# Designing an antibody interface for a KTSC domain

The target is a small bacterial KTSC domain-containing protein. The site centres on a loop and the strand that follows it near the C-terminus, bordered by a helix and neighbouring strands. The binder is an antibody Fv with a heavy chain (HC) and a light chain (LC).

Target sequence: MPVQQIRGSSAIERVAYNPLSRELSVWFSGRRRYIYSDVPAEIYQSLCEAGSAGRFVNSAVRGRFDCRADPPRRRYPD

Starting Fv: VH: DVQLQESGPSLVKPSQTLSLTCSVTGDSITNGRSSWIRKFPGNRLEYMGFVNFEGKTEYNPSLKSRISITRDTSKNQYYLDLNSVTTEDTATYYCANRQLKYWGQGTLVTVSA VL: DIVLTQSPATLSVTPGNSVSLSCRASQSIEFFLHWYQQKSHESPRLLIKYAKTLASGIPSRFSGSGSGTDFTLSINSVETEDFGMYFCQQSYDYIRTFGGGTKLEIK

Modelled complex:
């Protein structure tokens, strides 16, 4: 699925949206990926057009969609 | 398939603590919000609060410090504690997840002397 | 709190006819409005999400419209299985709220 790199935002490094699953992935500074579930495509389109991705996510995404994160870092070499 | 099931007492005396458990199968409680909702006699629904994927909580201001929602991710369960109950807390209690897509069957809790 | 006002409180209809149920929000909630059906002794069932999107497994005779403060649930050609309570619910705020419900009953 396409990944969009974000420039000009100190809080968000990149975003990706899967239109089939309707999942919005957001990589925050510090490398933890947050996955927002059941996000309408219009929200993703607006995020891509926003002047600040970080402010958009905080004002229009947080709290409105279910969220999960990648597991806490606890890795074995494989 | 996602399934939620409430368990706990059906009768609680005034001033006691109402404690309920939600057992979740088919989904991890770390995948979103885990919510409690109640339905009063007369069909009024009230959202009570949630514990989110990180363990953080938000509560309905109407319940203030009487409510506590906790979880045990190893058991894939989450819990409701409602302190100092009165007869006005008599309701059917539901657990729900996934932006209220999946609901338990509900459990009637009666608060009576 | 965001108050959701549903009208009418009761709607009597003959099967085969169409109906519309109203939900009005006390402030703009954009499209963060969802519709549920609840039959006697059952849990709520999600019908419509985000004002207009039909939930999985829901018959196409159900549809939703509106944005901002005024929302409508429409049922084309009501069937006997459709009688029961209908609730709207907002997800704009962290603490969700529900409407007072509309009872759909047989005329």
């Amino acid at each position: 699925m396409p990944v969009q790199q974000i420039r000009g935002s100190s809080a968000i490094e990149r975003v990706a949206y899967n239109p089939l699953s309707r999942e919005l992935s957001v990589w925050f500074s510090g490398r933890r990926r947050y996955i927002y579930s059941d996000v309408p495509a219009e929200i993703y389109q607006s995020l891509c057009e926003a002047g600040s991705a970080g402010r958009f996510v905080n004002s229009a995404v947080r709290g409105r969609f279910d969220c999960r994160a990648d597991p806490p870092r606890r890795r074995y070499p494989d | 398939d996602v399934q939620l099931q409430e368990s706990g007492p059906s009768l609680v005396k005034p001033s006691q603590t109402l404690s309920l458990t939600c057992s979740v199968t088919g989904d991890s409680i770390t995948n979103g919000r885990s919510s409690w909702i109640r339905k009063f006699p007369g069909n009024r629904l009230e959202y009570m609060g949630f514990v989110n994927f990180e363990g953080k909580t938000e509560y309905n201001p109407s319940l203030k410090s009487r409510i506590s929602i906790t979880r045990d991710t190893s058991k894939n369960q989450y819990y409701l504690d409602l302190n100092s109950v009165t007869t006005e807390d008599t309701a059917t209690y539901y657990c729900a997840n996934r932006q209220l897509k999946y609901w338990g069957q509900g459990t009637l809790v009666t608060v009576s002397a | 709190d965001i108050v959701l006002t549903q009208s009418p409180a009761t709607l009597s209809v003959t099967p085969g006819n169409s109906v519309s149920l109203s939900c009005r929000a006390s402030q703009s909630i954009e499209f963060f409005l969802h519709w549920y059906q609840q039959k006697s002794h059952e849990s709520p069932r999600l019908l419509i999400k985000y004002a207009k999107t039909l939930a999985s497994g829901i018959p196409s005779r159900f549809s939703g419209s509106g944005s901002g403060t005024d929302f409508t649930l429409s049922i084309n050609s009501v069937e006997t299985e459709d009688f029961g309570m209908y609730f709207c619910q907002q997800s704009y705020d962290y603490i969700r709220t529900f409407g007072g419900g509309t009872k759909l009953e047989i005329k």

All structures and binding effects here are computed predictions, not measurements. Numbering runs sequentially along each chain, without an antibody scheme. Binder residues carry HC or LC, and the rest belong to the target.

In the starting model, both chains converge on the target's G63 to D66 loop. The light chain also covers P40 and I43, while the heavy chain reaches Y34, C67 and R68. Each mutant is built from the best design so far, the incumbent, and compared with it.

## CDR-L1 and the central loop

Under LC F31E, predicted affinity for the target goes down sharply. LC F31, in CDR-L1, rests on the target's P40 and I43, and the glutamate version has no reliable docked structure. A likely reason is that a carboxylate is costly to strip of water, and these nonpolar side chains offer it nothing in return.

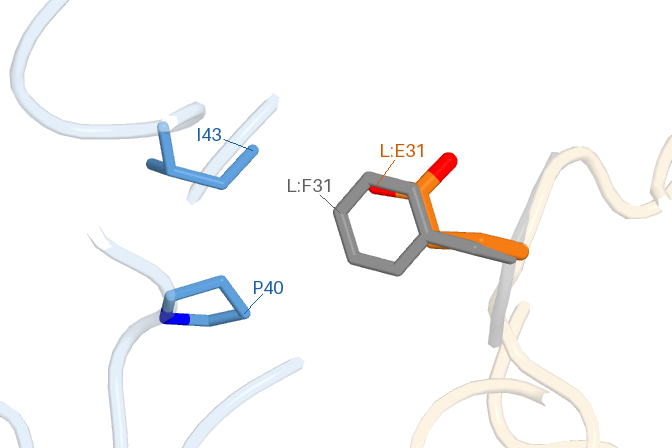
LC F31E laid onto the incumbent's pose near P40 and I43, with the old side chain in gray, the new one in orange and target residues in blue. These views use one predicted model apiece and draw its polar contacts as dashes; only those that persist from model to model count as bonds in the text.

The next mutant combines HC F53V, LC F32Y and LC Y92H, and is predicted to be the weaker binder. In the incumbent, HC F53 covers Y34, C67 and R68, LC F32 lies against R64 and F65, and LC Y92 leans on R64 while hydrogen bonding to it through the backbone. With three rings altered and the resulting pose uncertain, no single mutation can be blamed.

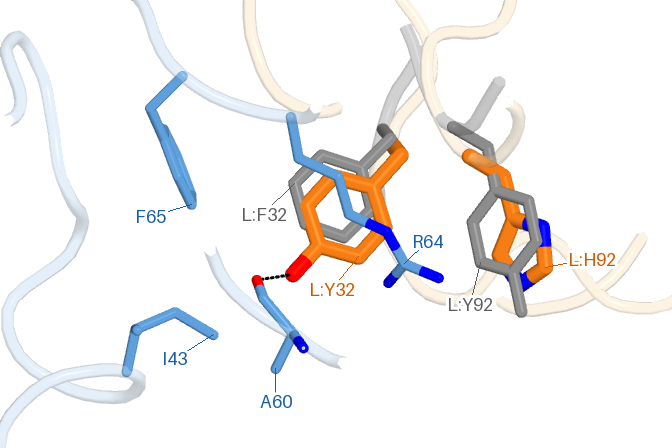
LC F32Y and LC Y92H with target residues I43, A60, R64 and F65.

The HC Q99R mutant's affinity is estimated to be far lower than the incumbent's. HC Q99, in CDR-H3, nestles against F65 and D66 and hydrogen bonds to D66 with both side chain and backbone. Arginine might seem a natural partner for that aspartate, yet no convincing complex emerges. It may be too long for the space, and it brings positive charge near R64.

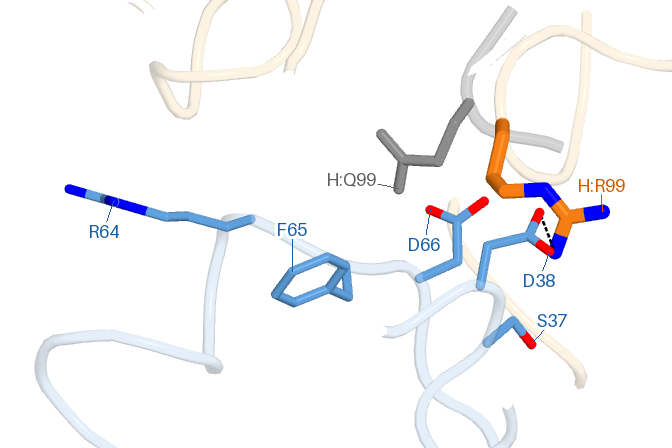
HC Q99R with target residues S37, D38, R64, F65 and D66.

## CDR-H2 and CDR-L3

With HC E54D, HC R98K and LC Y94K together, computed affinity goes up. Shortening HC E54 gives up a hydrogen bond to Y34 and leaves no lasting contact. HC R98 only grazes S37 and D66, and its replacement only grazes D66. LC K94 lies against G63, as the tyrosine did. These contacts do not explain the gain, and the three effects cannot be separated. All three mutations are carried forward in the new incumbent.

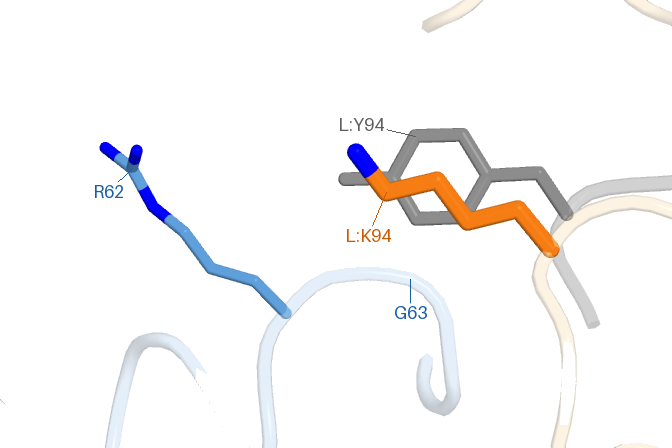
LC Y94K with target residues R62 and G63.

A mutant carrying HC F53L, LC F32A and LC S91K is modelled as much the weaker binder, with no dependable pose. HC F53 now spans Y34, C67, R68 and A69, and LC F32 covers R64 and F65. Both lose their rings, while LC S91, which just brushes R64, becomes a long cation beside that arginine. Any of these could contribute.

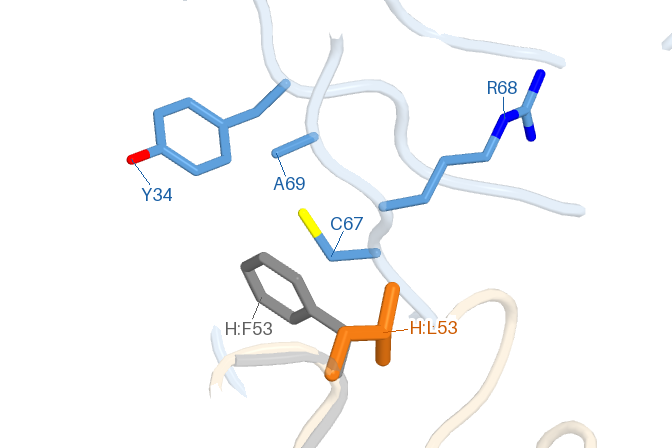
HC F53L laid onto the incumbent's pose, with target residues Y34, C67, R68 and A69.

For LC Y92E alone, estimated affinity is far below the incumbent's, and the docking becomes unclear. Glutamate could in principle keep the backbone hydrogen bond to R64 and add a salt bridge. The result suggests that the tyrosine's broad face, lying against the arginine or supporting CDR-L3, is worth more than an opposite charge.

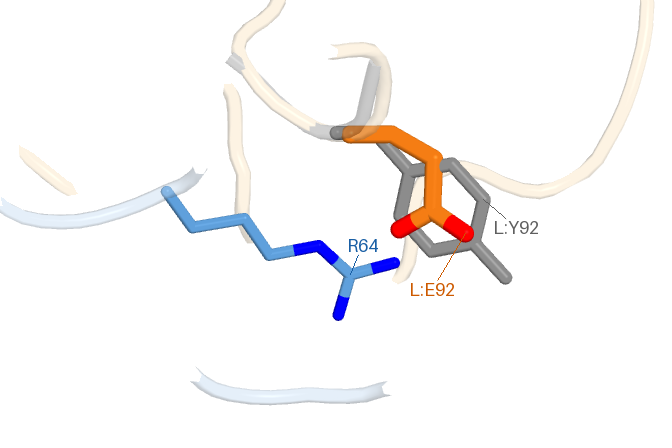
LC Y92E laid onto the incumbent's pose, with target residue R64.

Under HC F53L by itself, predicted affinity falls steeply and the Fv cannot be placed with confidence. This mutation is therefore enough to cause a large loss without the two light-chain changes that accompanied it earlier. Leucine is hydrophobic, but its branched shape probably cannot cover Y34 and the C67 to A69 strand as a flat ring does.

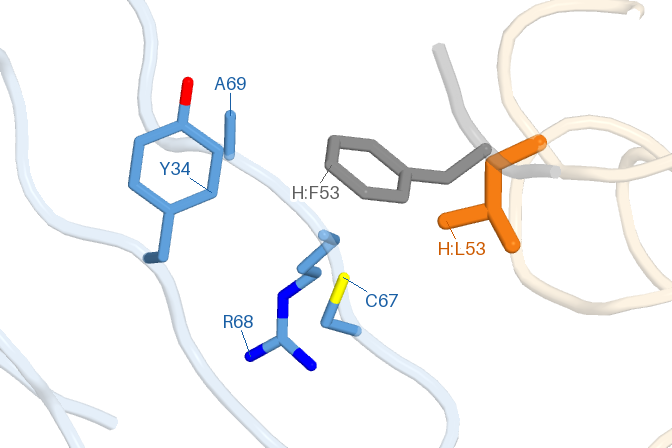
HC F53L with target residues Y34, C67, R68 and A69.

## CDR-H1 and its neighbours

The mutant with HC S34W, HC K56I and HC Q99G is expected to bind far more weakly than the incumbent, and its pose is unresolved. Neither HC S34 nor HC K56 holds a steady target contact beforehand. Glycine removes the HC Q99 side chain from F65 and D66, an obvious suspect, though a bulky tryptophan could also disturb the Fv itself.

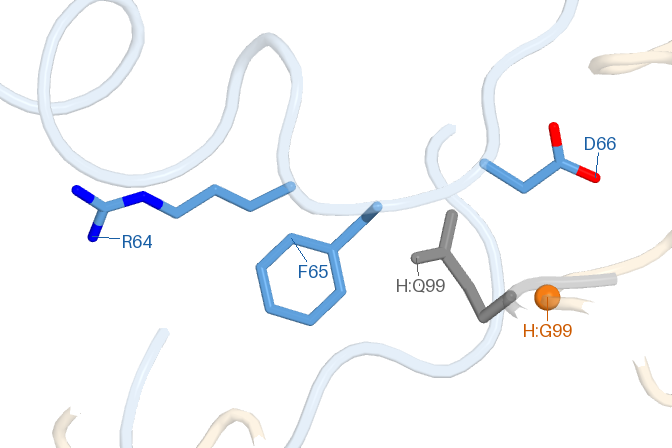
HC Q99G with target residues R64, F65 and D66.

The affinity of HC N31H is estimated to be close to the incumbent's. Asparagine and histidine both rest against R68, so this CDR-H1 position seems to have room for either polar side chain. With no gain, the incumbent keeps its asparagine.

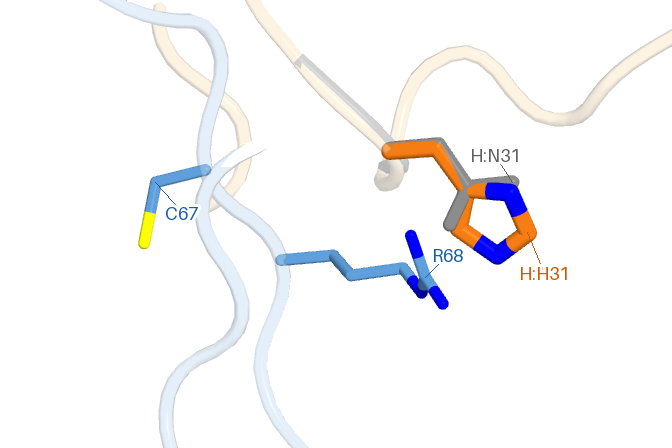
HC N31H with target residues C67 and R68.

Under HC N31K, HC Q99W and LC S91A, modelled affinity drops a long way, and no trustworthy arrangement is found. The lysine puts a positive charge where HC N31 meets R68. The tryptophan replaces the glutamine at F65 and D66 with something much larger, and the alanine alters a marginal contact with R64. Repulsion and crowding are both plausible, but neither is tested separately here.

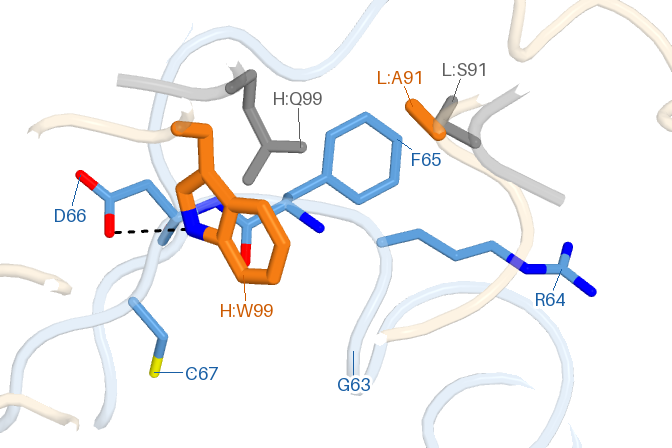
HC Q99W and LC S91A with the target stretch from G63 to C67.

Combining HC N31H, HC F53L and LC E30Y gives a mutant predicted to be far weaker, with an uncertain binding mode. On their own, the histidine is neutral and the leucine costly, so losing the ring over Y34 could account for the result. LC E30 began in a salt bridge with R64 but hardly reaches it in this incumbent, and the tyrosine's own effect remains unknown.

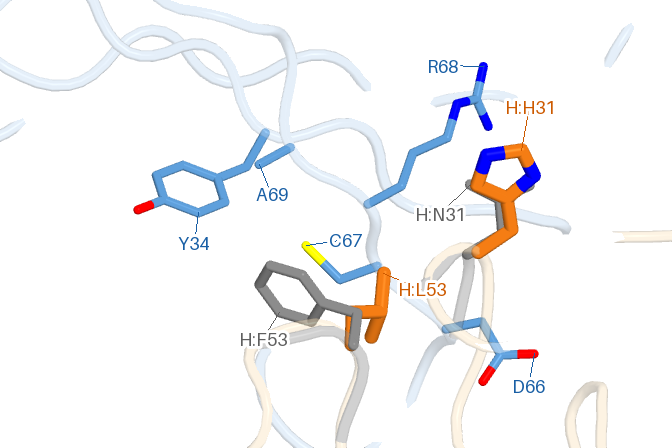
HC F53L and HC N31H laid onto the incumbent's pose, with target residues Y34 and D66 to A69.

With HC G32D, HC F53E and LC Y92N, estimated affinity is much lower than the incumbent's. The mutant has no settled pose. It gives up the rings facing Y34 and R64, and it places an aspartate where HC G32 skims D66 and C67, possibly setting acid against acid. Their individual shares cannot be told apart.

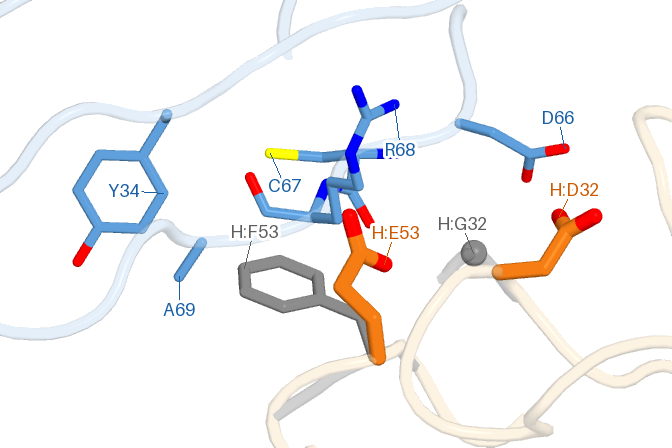
HC F53E and HC G32D laid onto the incumbent's pose, with target residues Y34 and D66 to A69.

Under HC G32I, computed affinity goes down heavily and the model loses its defined docking. The glycine makes only glancing contact with D66 and C67, but that need not mean there is space to fill. Its lack of a side chain probably lets CDR-H1 approach the target strand, or adopt a bend that isoleucine resists.

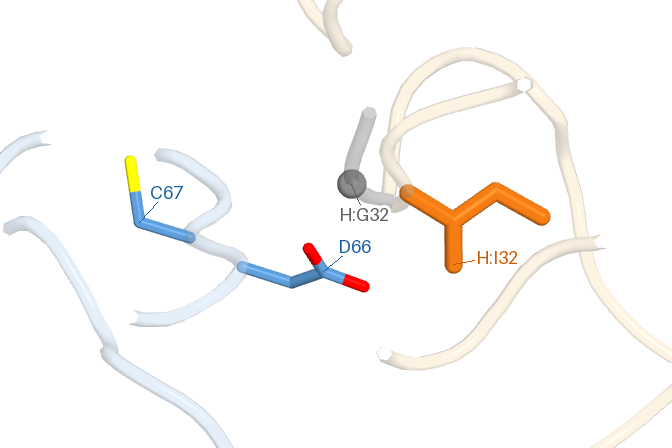
HC G32I with target residues D66 and C67.

## The P40 patch and the G63 loop

The LC Y50F mutant is predicted to be the stronger binder. In the incumbent, this CDR-L2 tyrosine sits on P40 and F65 and hydrogen bonds to the backbone of D38. Phenylalanine keeps the packing and drops the bond, and elsewhere the HC Q99 side chain loses its hydrogen bond to D66. Those losses do not explain an improvement. Perhaps the hydroxyl cost more to bury than its bond repaid. LC Y50F joins the incumbent.

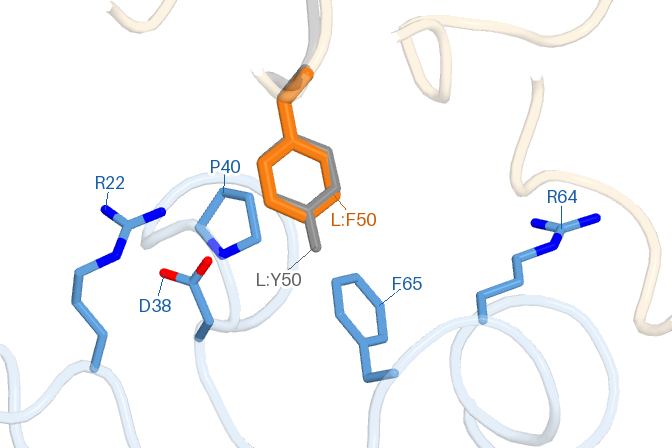
LC Y50F with target residues R22, D38, P40, R64 and F65.

For HC R33G, LC F32Y and LC Y92E together, estimated affinity is far lower than the incumbent's, and no clear complex forms in the model. Glycine removes the side chain with which HC R33 hydrogen bonds to the G63 backbone, and LC F32 gains a hydroxyl near R64 and F65. Since LC Y92E was already costly alone, little can be concluded about its companions.

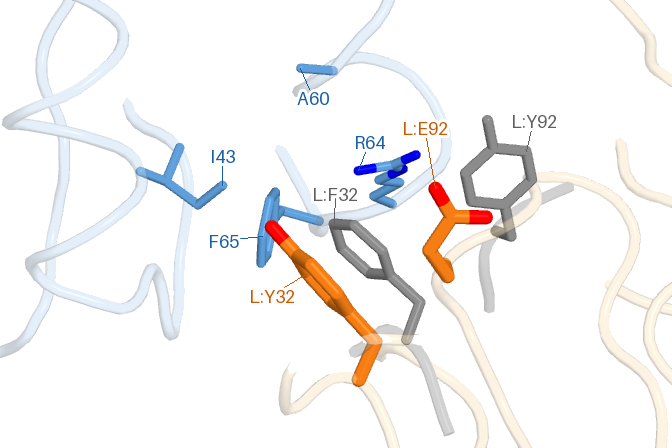
LC F32Y and LC Y92E with target residues I43, A60, R64 and F65.

Under HC R33L, predicted affinity goes up. Leucine trades the arginine's hydrogen bond to G63 for packing against that residue, and the backbone bond to D66 survives. Nearby, HC G32 gains a backbone-to-backbone hydrogen bond with C67, HC T30 meets Y76, and HC D54 forms a salt bridge with R62, although HC F53 slips off R68. A compact, neutral side chain plausibly lets the heavy chain settle closer to a loop that already carries R62 and R64. This mutant becomes the incumbent.

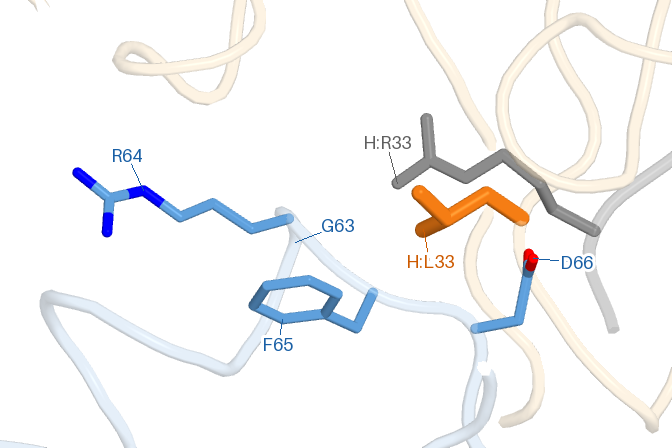
HC R33L with target residues G63, R64, F65 and D66.

## The Y34 patch

The HC F53N mutant is modelled as a far weaker binder. Phenylalanine covers Y34 and C67, whereas asparagine reaches only C67. The HC D54 salt bridge to R62 also disappears, as do framework hydrogen bonds from HC R71 to the P77 backbone and from the HC T73 backbone to D78. The ring appears to position this whole side of the heavy chain.

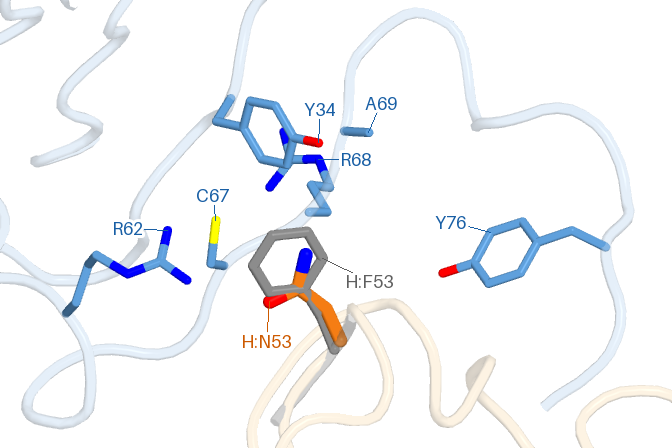
HC F53N with target residues Y34, R62, C67, R68, A69 and Y76.

The affinity of HC F53T is estimated to be far below the incumbent's, with no well-supported pose. Threonine is short and branched, and probably cannot bridge Y34 and C67. Together with leucine and asparagine, it suggests that size and flatness matter here, beyond simple hydrophobicity.

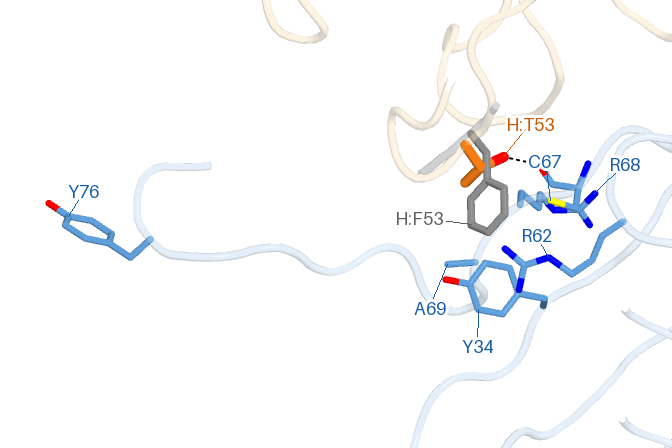
HC F53T with target residues Y34, R62, C67, R68, A69 and Y76.

## What the target wants

The best design overall carries HC R33L, HC E54D, HC R98K, LC Y50F and LC Y94K. It is predicted to bind far better than the starting Fv, and its modelled interface is well defined.

Final Fv: VH: DVQLQESGPSLVKPSQTLSLTCSVTGDSITNGLSSWIRKFPGNRLEYMGFVNFDGKTEYNPSLKSRISITRDTSKNQYYLDLNSVTTEDTATYYCANKQLKYWGQGTLVTVSA VL: DIVLTQSPATLSVTPGNSVSLSCRASQSIEFFLHWYQQKSHESPRLLIKFAKTLASGIPSRFSGSGSGTDFTLSINSVETEDFGMYFCQQSYDKIRTFGGGTKLEIK

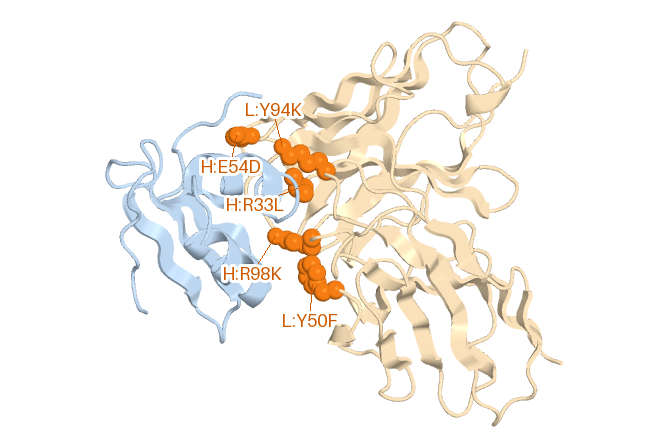
The final complex, with the target in pale blue, the binder in pale orange and side chains that differ from the start as orange spheres.

The predictions favor aromatic rings around the central loop. HC F53 suits Y34 and C67, LC F31 suits P40 and I43, and LC Y92 is preferred to an acid beside R64. Over P40 and F65, phenylalanine is favored over tyrosine at LC 50. LC F32 also covers I43, R64 and F65, though it was never changed alone.

Along the loop and strand, the models favor a close fit to the target's backbone. That means glycine at HC 32 against C67, leucine at HC 33 over G63, and glutamine at HC 99, which finally hydrogen bonds to the R64 backbone and, through its own backbone, to D66. LC K94 and LC R96 add bonds to the backbone at N58, G63 and R64. Salt bridges sit at the edges, from HC D54 to R62 and from LC K49 to D38, while HC 31 accepts asparagine or histidine.

The changes to avoid, on these predictions, are nonaromatic replacements at HC 53, bulk at HC 32 and an acid on the P40 patch. They also argue against adding a charge just because its opposite is nearby, as with HC Q99R beside D66 and LC Y92E beside R64.